# Changing a minibinder against an archaeal flavodoxin domain-containing protein

The target was a flavodoxin domain-containing protein from Archaea.

Target sequence: MREGIQTTGIAIIYASSFGGHVAETAKYMAKELDADIFDLKKQTKINMTSYNRVIIGTGIHAGKPFGKVVSFVKDNKAVLDDKKTSLFICCMYMGDKGDAQCEKVSKDLGIPDAAYFPDKGETDENGVKKGVVSFIQRMKA

Starting binder sequence: NEELRRARREATPEQLEAISELVDRGRRMHEANPGAEEAIQDMLLYYLDKLAAEAEEKSGQEAVEVLPQAVSELVDAGASVEEVIEFLADFLSQ

A model of the two together, with the target as the first chain:
């Protein structure tokens, strides 16, 4: 339920796996963006009518995003195409390999606004990955 | 296949031990919670991906990437936890 005074309309929709890295990142973003948060392991049908920005979060198994994320994006492609949709990826790879993987996942999901956050990525003084901080600032713009 | 044989030849003793420990952990988890198949498969894939990333970081070795790829394909095809564990055990025994 959203208050009528705050109508930014941001939803974070994610699937997480062993280790909880996507869930941890998604929860931090939800706090910083005052966003509603949805775990695809708990619900697969989400009413997105009230949101103008949607953030999709996934991890990687063998170079591929999680199946629940793939299914959700495919099942909701028309709706997501009408929104400001962004993607974040929690993964192991950095550098050129991380960049290439992110580009492939972005294209495969049809979400051109994508970022990735390596496990060993640089963190700020509060222990938050700098890539996550940068991504959140971009979502506020 | 040839990629799996190469991975087996190039795997270090430390990598083989890590895979063996992972197999043992998967068996124990499955025995304790037979219905937790998705969680066990997620754990196996997580540590196989970690193994492959560490191999590349330390020495540029890419051969062991075939393991998470093969397991992911088995899971996508509907393989049980027992079938995935048997695949990894077979890899170790080559």
């Amino acid at each position: 339920m959203r208050e009528g005074i705050q109508t930014t309309g941001i939803a974070i929709i994610y699937a997480s796996s062993f280790g909880g890295h996507v869930a941890e990142t998604a929860k931090y973003m939800a706090k910083e963006l005052d966003a509603d948060i949805f775990d695809l392991k708990k619900q697969t049908k989400i009413n997105m009518t009230s949101y103008n920005r949607v953030i999709i979060g996934t991890g990687i198994h063998a170079g591929k995003p999680f199946g629940k994320v793939v299914s959700f994006v495919k099942d909701n492609k028309a709706v997501l195409d009408d929104k400001k949709t962004s993607l974040f990826i929690c993964c192991m790879y950095m550098g050129d390999k991380g960049d290439a993987q992110c580009e492939k996942v972005s294209k495969d999901l049809g979400i051109p606004d994508a970022a990735y956050f390596p496990d060993k990525g640089e963190t700020d003084e509060n222990g938050v990955k700098k890539g996550v901080v940068s991504f959140i600032q971009r979502m506020k713009a | 296949n040839e990629e799996l044989r190469r991975a087996r030849r190039e795997a270090t003793p430390e990598q083989l031990e890590a895979i063996s420990e992972l197999v043992d952990r998967g068996r124990r988890m499955h025995e304790a919670n037979p219905g937790a198949e998705e969680a066990i498969q997620d754990m196996l894939l997580y540590y196989l991906d970690k193994l492959a990333a560490e191999a590349e970081e330390k020495s540029g070795q890419e051969a062991v990437e075939v393991l998470p790829q093969a397991v992911s394909e088995l899971v996508d095809a509907g393989a049980s936890v027992e079938e995935v564990i048997e695949f990894l055990a077979d890899f170790l025994s080559q």

All structures here, and every gain, loss or neutral effect, were computed rather than measured.

## Trial 1: D to Y at position 76

This change in the binder's helix 4 was predicted to impair binding. D76 had formed a salt bridge with target K64, whereas uncharged Y76 found no lasting contact. Losing the charge pair without compensation probably explained the cost. The starting design remained the running best.

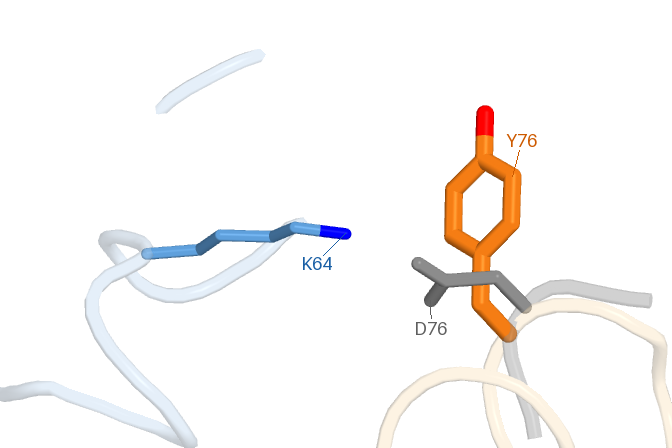
D to Y at position 76 beside target K64, with the old side chain gray, the new one orange and target residues blue. Each close-up shows one of several predicted models, with close polar atoms joined by dashes; the text goes by what most predictions agree on, which may be fewer bonds.

## Trial 2: R to S at position 25, E to D at position 38, L to I at position 45

The modelled interface deteriorated, and all three changes were dropped. Binder R25 in helix 2 had grazed target F18, and E38 in helix 3 had grazed target K41 and K68. Their shorter replacements held no steady contacts. In helix 3, I45 still rested against target H61, and D49 gained packing with target M92. No single change could be blamed.

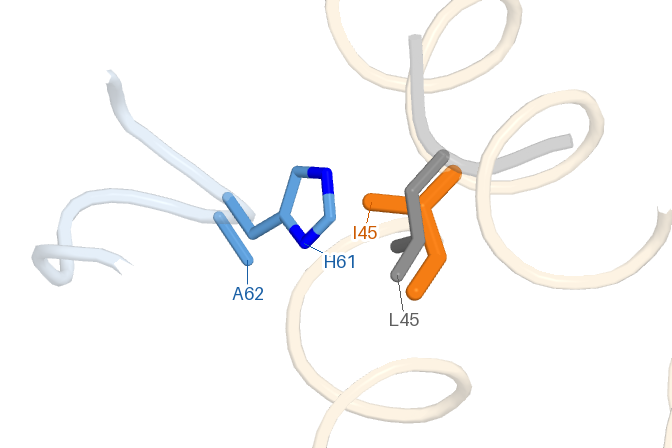
L to I at position 45, with target H61 and A62.

## Trial 3: S to P at position 72

Proline here was expected to hurt badly and was rejected. Binder S72 had hydrogen-bonded to target K64, but the variant could not be placed confidently on the target. Proline lacks a backbone NH and may have distorted helix 4.

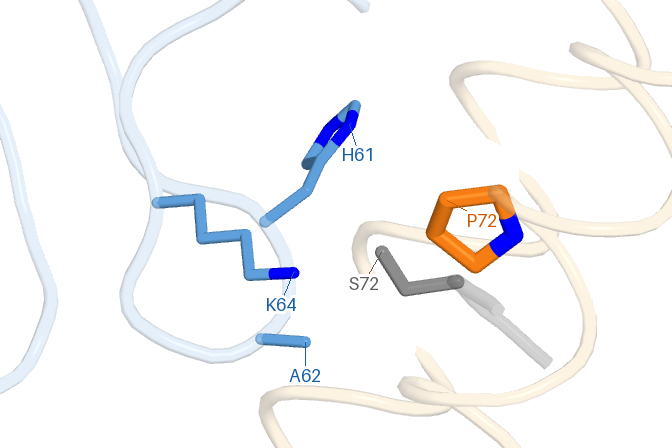
S to P at position 72, with target H61, A62 and K64.

## Trial 4: D to N at position 49

The predicted effect was strongly negative, so D49 stayed. From the binder's helix 3, it had hydrogen-bonded to the backbone of target A62, while the N49 variant had no reliable placement. Asparagine is similar in size but neutral, suggesting that this loop needed the charged carboxylate, a strong hydrogen-bond acceptor.

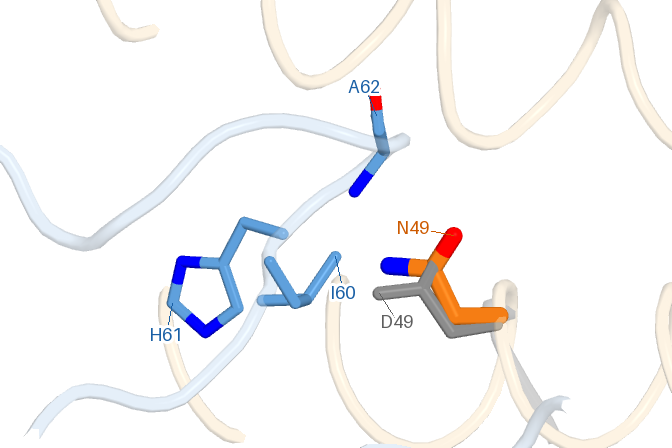
D to N at position 49, laid onto the earlier design's pose, with target I60, H61 and A62.

## Trial 5: M to Q at position 43

With glutamine at this helix 3 position, the modelled interface deteriorated sharply, and the change was discarded. Binder M43 and Q43 both lay against target F18, so contacts alone did not explain the result. A polar amide may have suited the aromatic ring less well than nonpolar methionine.

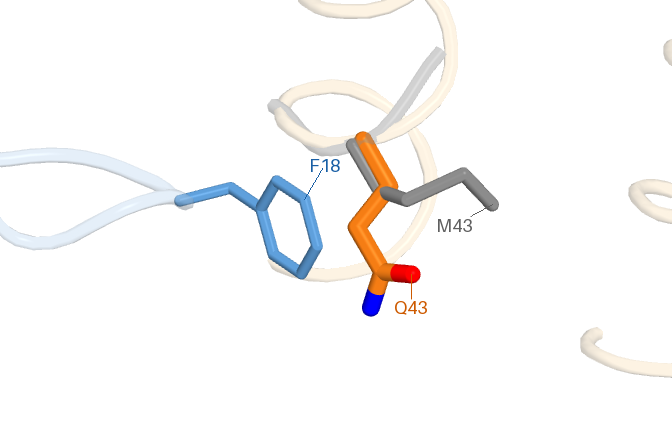
M to Q at position 43, with target F18.

## Trial 6: M to L at position 43, Y to L at position 46, E to A at position 56

These helix 3 changes were predicted to impair binding severely, and none was kept. Binder M43 had packed against target F18, Y46 against F18 and M92, and E56 against K97. The variant's position on the target was uncertain. Disturbed packing around F18 was a plausible cause, but the three effects could not be separated.

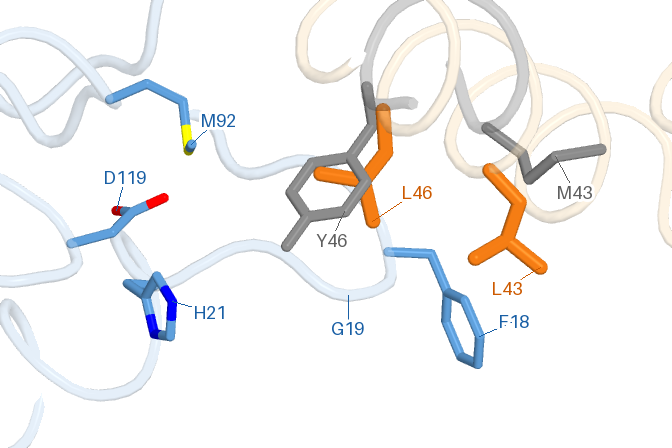
Y to L at position 46 and M to L at position 43, with target residues including F18, H21 and M92.

## Trial 7: D to S at position 49

Serine was also expected to hurt greatly and was set aside. Binder D49 had bonded to the backbone of target A62, whereas the S49 variant gave no trustworthy complex. Shorter and uncharged, serine probably could not substitute for the carboxylate.

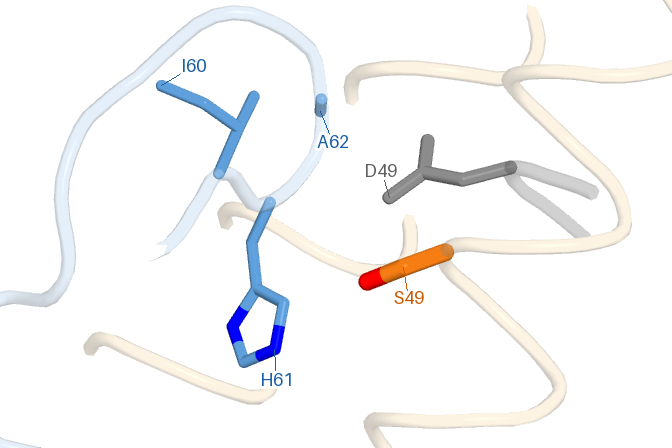
D to S at position 49, with target I60, H61 and A62.

## Trial 8: S to Y at position 72

The predicted effect was about neutral, leaving the running best unchanged. Binder Y72 traded serine's hydrogen bond to target K64 for packing against H61, A62 and K64, while binder D76 lost its salt bridge to K64. The ring's packing may have offset both polar losses.

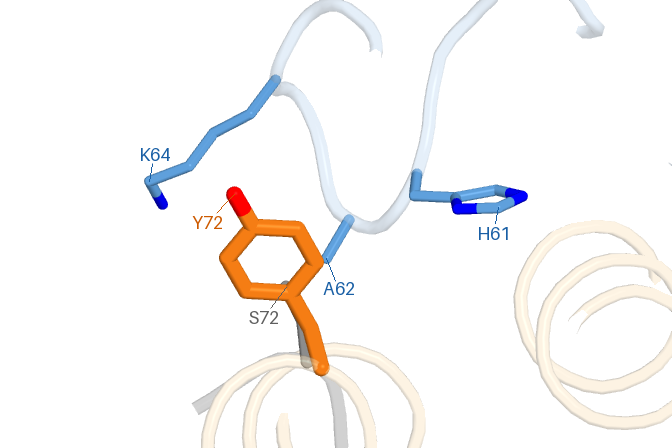
S to Y at position 72, with target H61, A62 and K64.

## Trial 9: E to W at position 56

Tryptophan here was predicted to improve binding greatly, and the variant became the running best. In helix 3, binder E56 had packed only against target K97, whereas W56 also reached target Y93. Its broad ring probably covered more nonpolar surface, meeting both the tyrosine ring and the lysine's hydrocarbon stem.

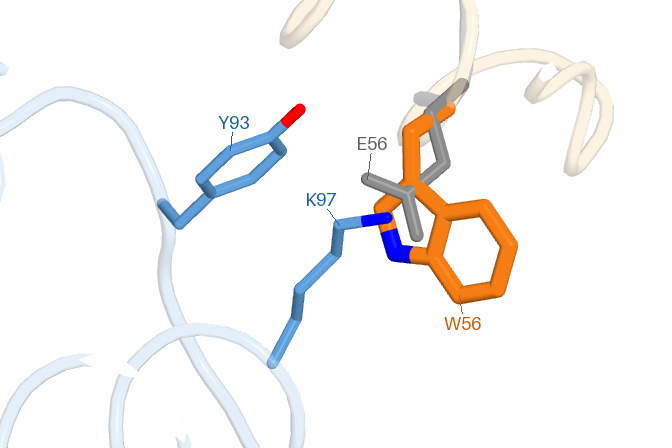
E to W at position 56, with target Y93 and K97.

## Trial 10: D to S at position 49

Tried on the design carrying W56, serine again had a strongly negative predicted effect and was rejected. Binder S49 only brushed target A62 and M92, without aspartate's backbone hydrogen bond. Binder Q69 gained packing with A62, but D42 lost its hydrogen bond to target S17, suggesting that D49 also steadied other contacts.

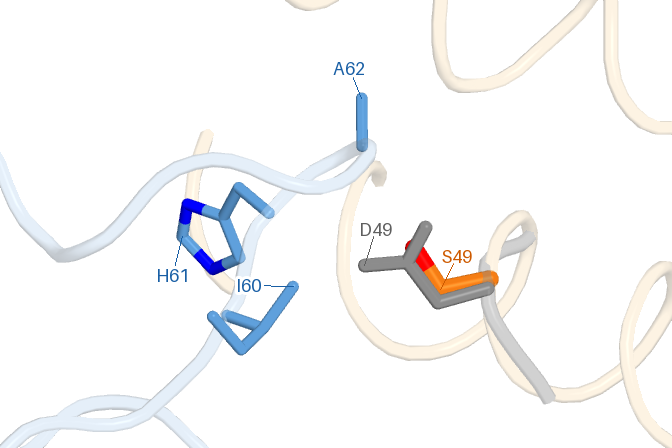
D to S at position 49, with target I60, H61 and A62.

## Trial 11: L to A at position 45, Y to M at position 47, D to K at position 49

The modelled interface deteriorated severely, and these helix 3 changes were abandoned. Binder L45 had packed against target H61 and Y47 against F18, while D49 had bonded to A62. No dependable binding arrangement emerged for the variant. Given the earlier trials, losing D49 could have been enough, so the other changes could not be judged.

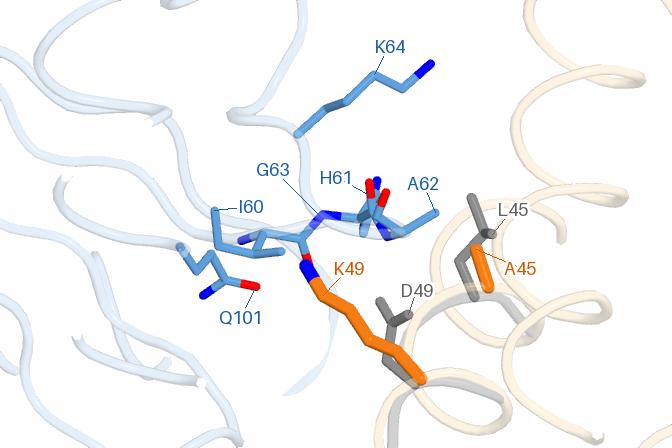
D to K at position 49 and L to A at position 45, laid onto the earlier design's pose, with target residues including H61, A62 and K64.

## Trial 12: K to R at position 50

Arginine was expected to make little difference and was not adopted. Binder K50 and R50 both lay against target M92 from helix 3. Either long, positively charged side chain apparently supplied enough hydrocarbon for this contact.

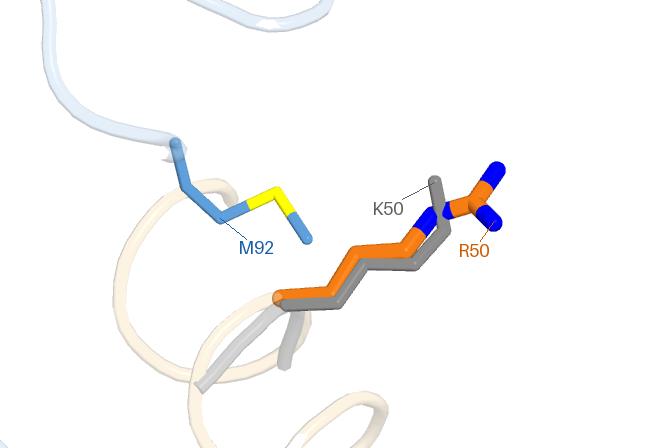
K to R at position 50, with target M92.

## Trial 13: Y to W at position 47, E to I at position 54, E to K at position 65

Together these changes were expected to hurt badly, and they were discarded. In helix 3, binder Y47 had packed against target F18 and E54 had skimmed K120. In helix 4, E65 had hydrogen-bonded to target Y93 and formed a salt bridge with K97. The variant could not be positioned reliably. Repulsion between binder K65 and target K97 was one possible cause, though it was not tested alone.

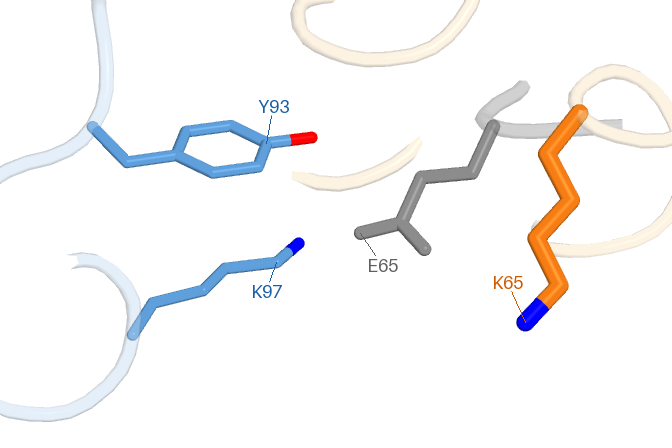
E to K at position 65, with target Y93 and K97.

## Trial 14: Y to D at position 46

This helix 3 change was predicted to impair binding, so Y46 stayed. It had packed against target F18 and M92 and hydrogen-bonded to H21. Binder D46 instead hydrogen-bonded to target S17 and H61, while D42 lost its bond to S17 and Y47 its packing with F18. The new polar contacts apparently could not replace the aromatic packing.

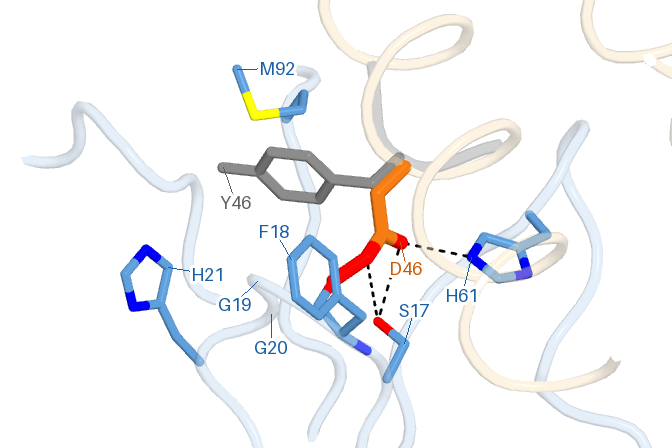
Y to D at position 46, with target residues including S17, F18, H21, H61 and M92.

## Trial 15: P to G at position 13

The modelled interface was essentially unchanged, and P13 was retained. Neither proline nor the more flexible glycine made steady target contact from this site in the binder's helix 2.

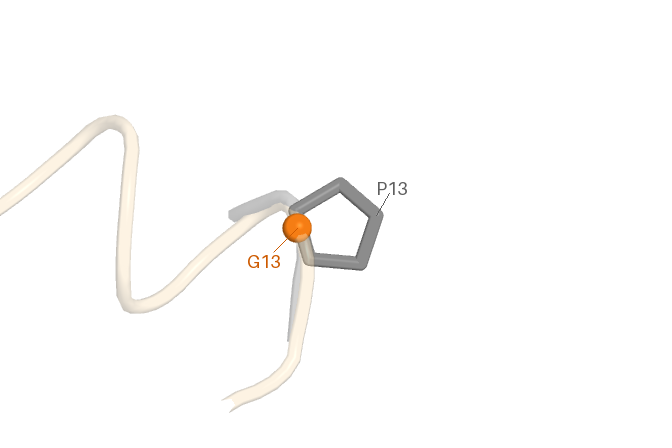
P to G at position 13, with no target residue close enough to draw.

## Trial 16: G to A at position 26, N to D at position 33, Q to S at position 61

These changes were expected to help, and all three joined W56 in the running best. Binder position 26 lay in helix 2 and the other two in loops. None held a steady target contact before or after, so contacts did not explain the gain. Alanine favors helices more than glycine and may have steadied the fold, but no change was isolated.

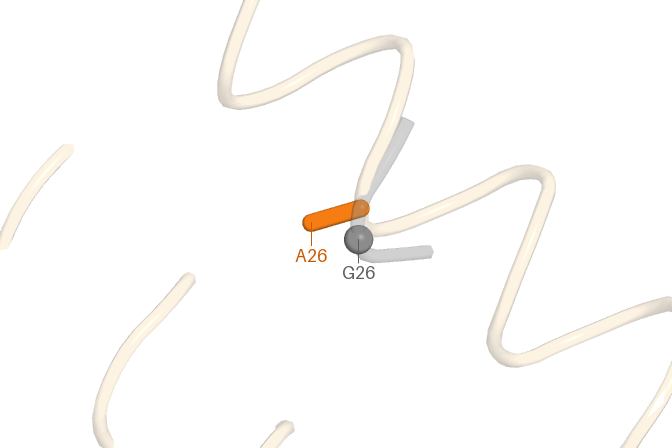
G to A at position 26, with no target residue close enough to draw.

## Trial 17: L to A at position 92

Shortening this side chain in the binder's helix 5 had a roughly neutral predicted effect, and L92 stayed. Neither residue engaged the target consistently.

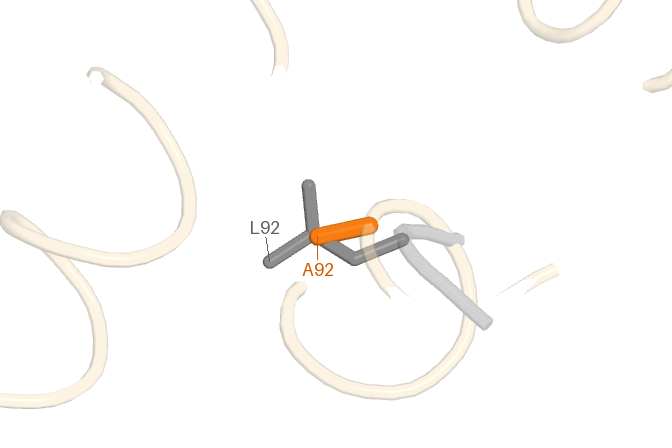
L to A at position 92, with no target residue close enough to draw.

## Trial 18: E to R at position 21

This charge reversal in the binder's helix 2 was predicted to leave binding about the same and was not kept. Neither side chain had a steady target partner, which probably explained the tolerance.

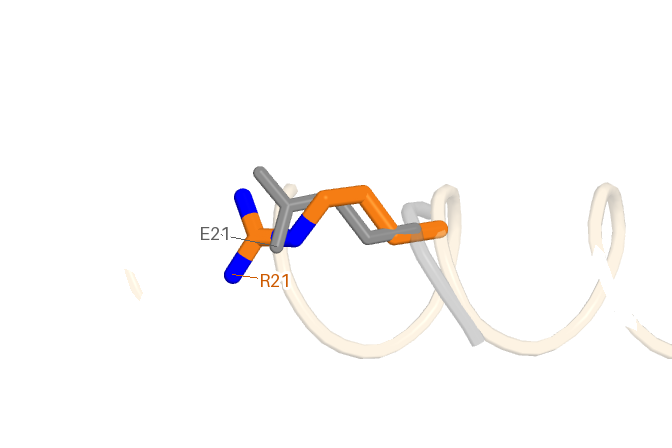
E to R at position 21, with no target residue close enough to draw.

## The final design

The overall best came from trial 16 and carried A26, D33, W56 and S61. Its interface was modelled with confidence, and it was predicted to bind far better than the starting design.

Final binder sequence: NEELRRARREATPEQLEAISELVDRARRMHEADPGAEEAIQDMLLYYLDKLAAEAWEKSGSEAVEVLPQAVSELVDAGASVEEVIEFLADFLSQ

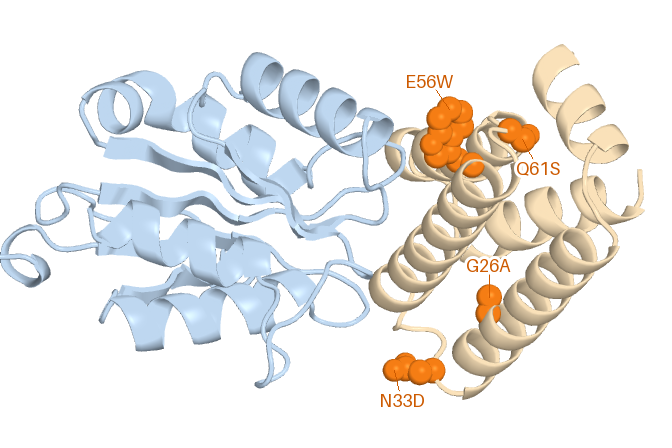
The whole final complex, with the target pale blue, the binder pale orange and side chains that differ from the start as orange spheres.

## What this target wants from a binder

The predictions favored an interface carried mainly by the binder's helix 3, with aspartate at position 49 facing the backbone of target A62 and tryptophan at 56 against target Y93 and K97. Around target F18, they preferred methionine at 43 and tyrosine at 46, which also reached H21 and M92. Binder Y47 and L45 added packing against target F18 and H61, respectively, while lysine or arginine at 50 suited target M92.

Acidic binder residues paired with target lysines: D42 with K41, E57 with K120, E62 and E65 with K97, and D76 with K64. Of these, only D76 was changed alone, and aspartate was preferred to tyrosine.

The predictions argued against replacing D49, even with asparagine, against trading the packing residues at 43 and 46 for glutamine and aspartate, respectively, and against proline at 72, where serine or tyrosine served about equally.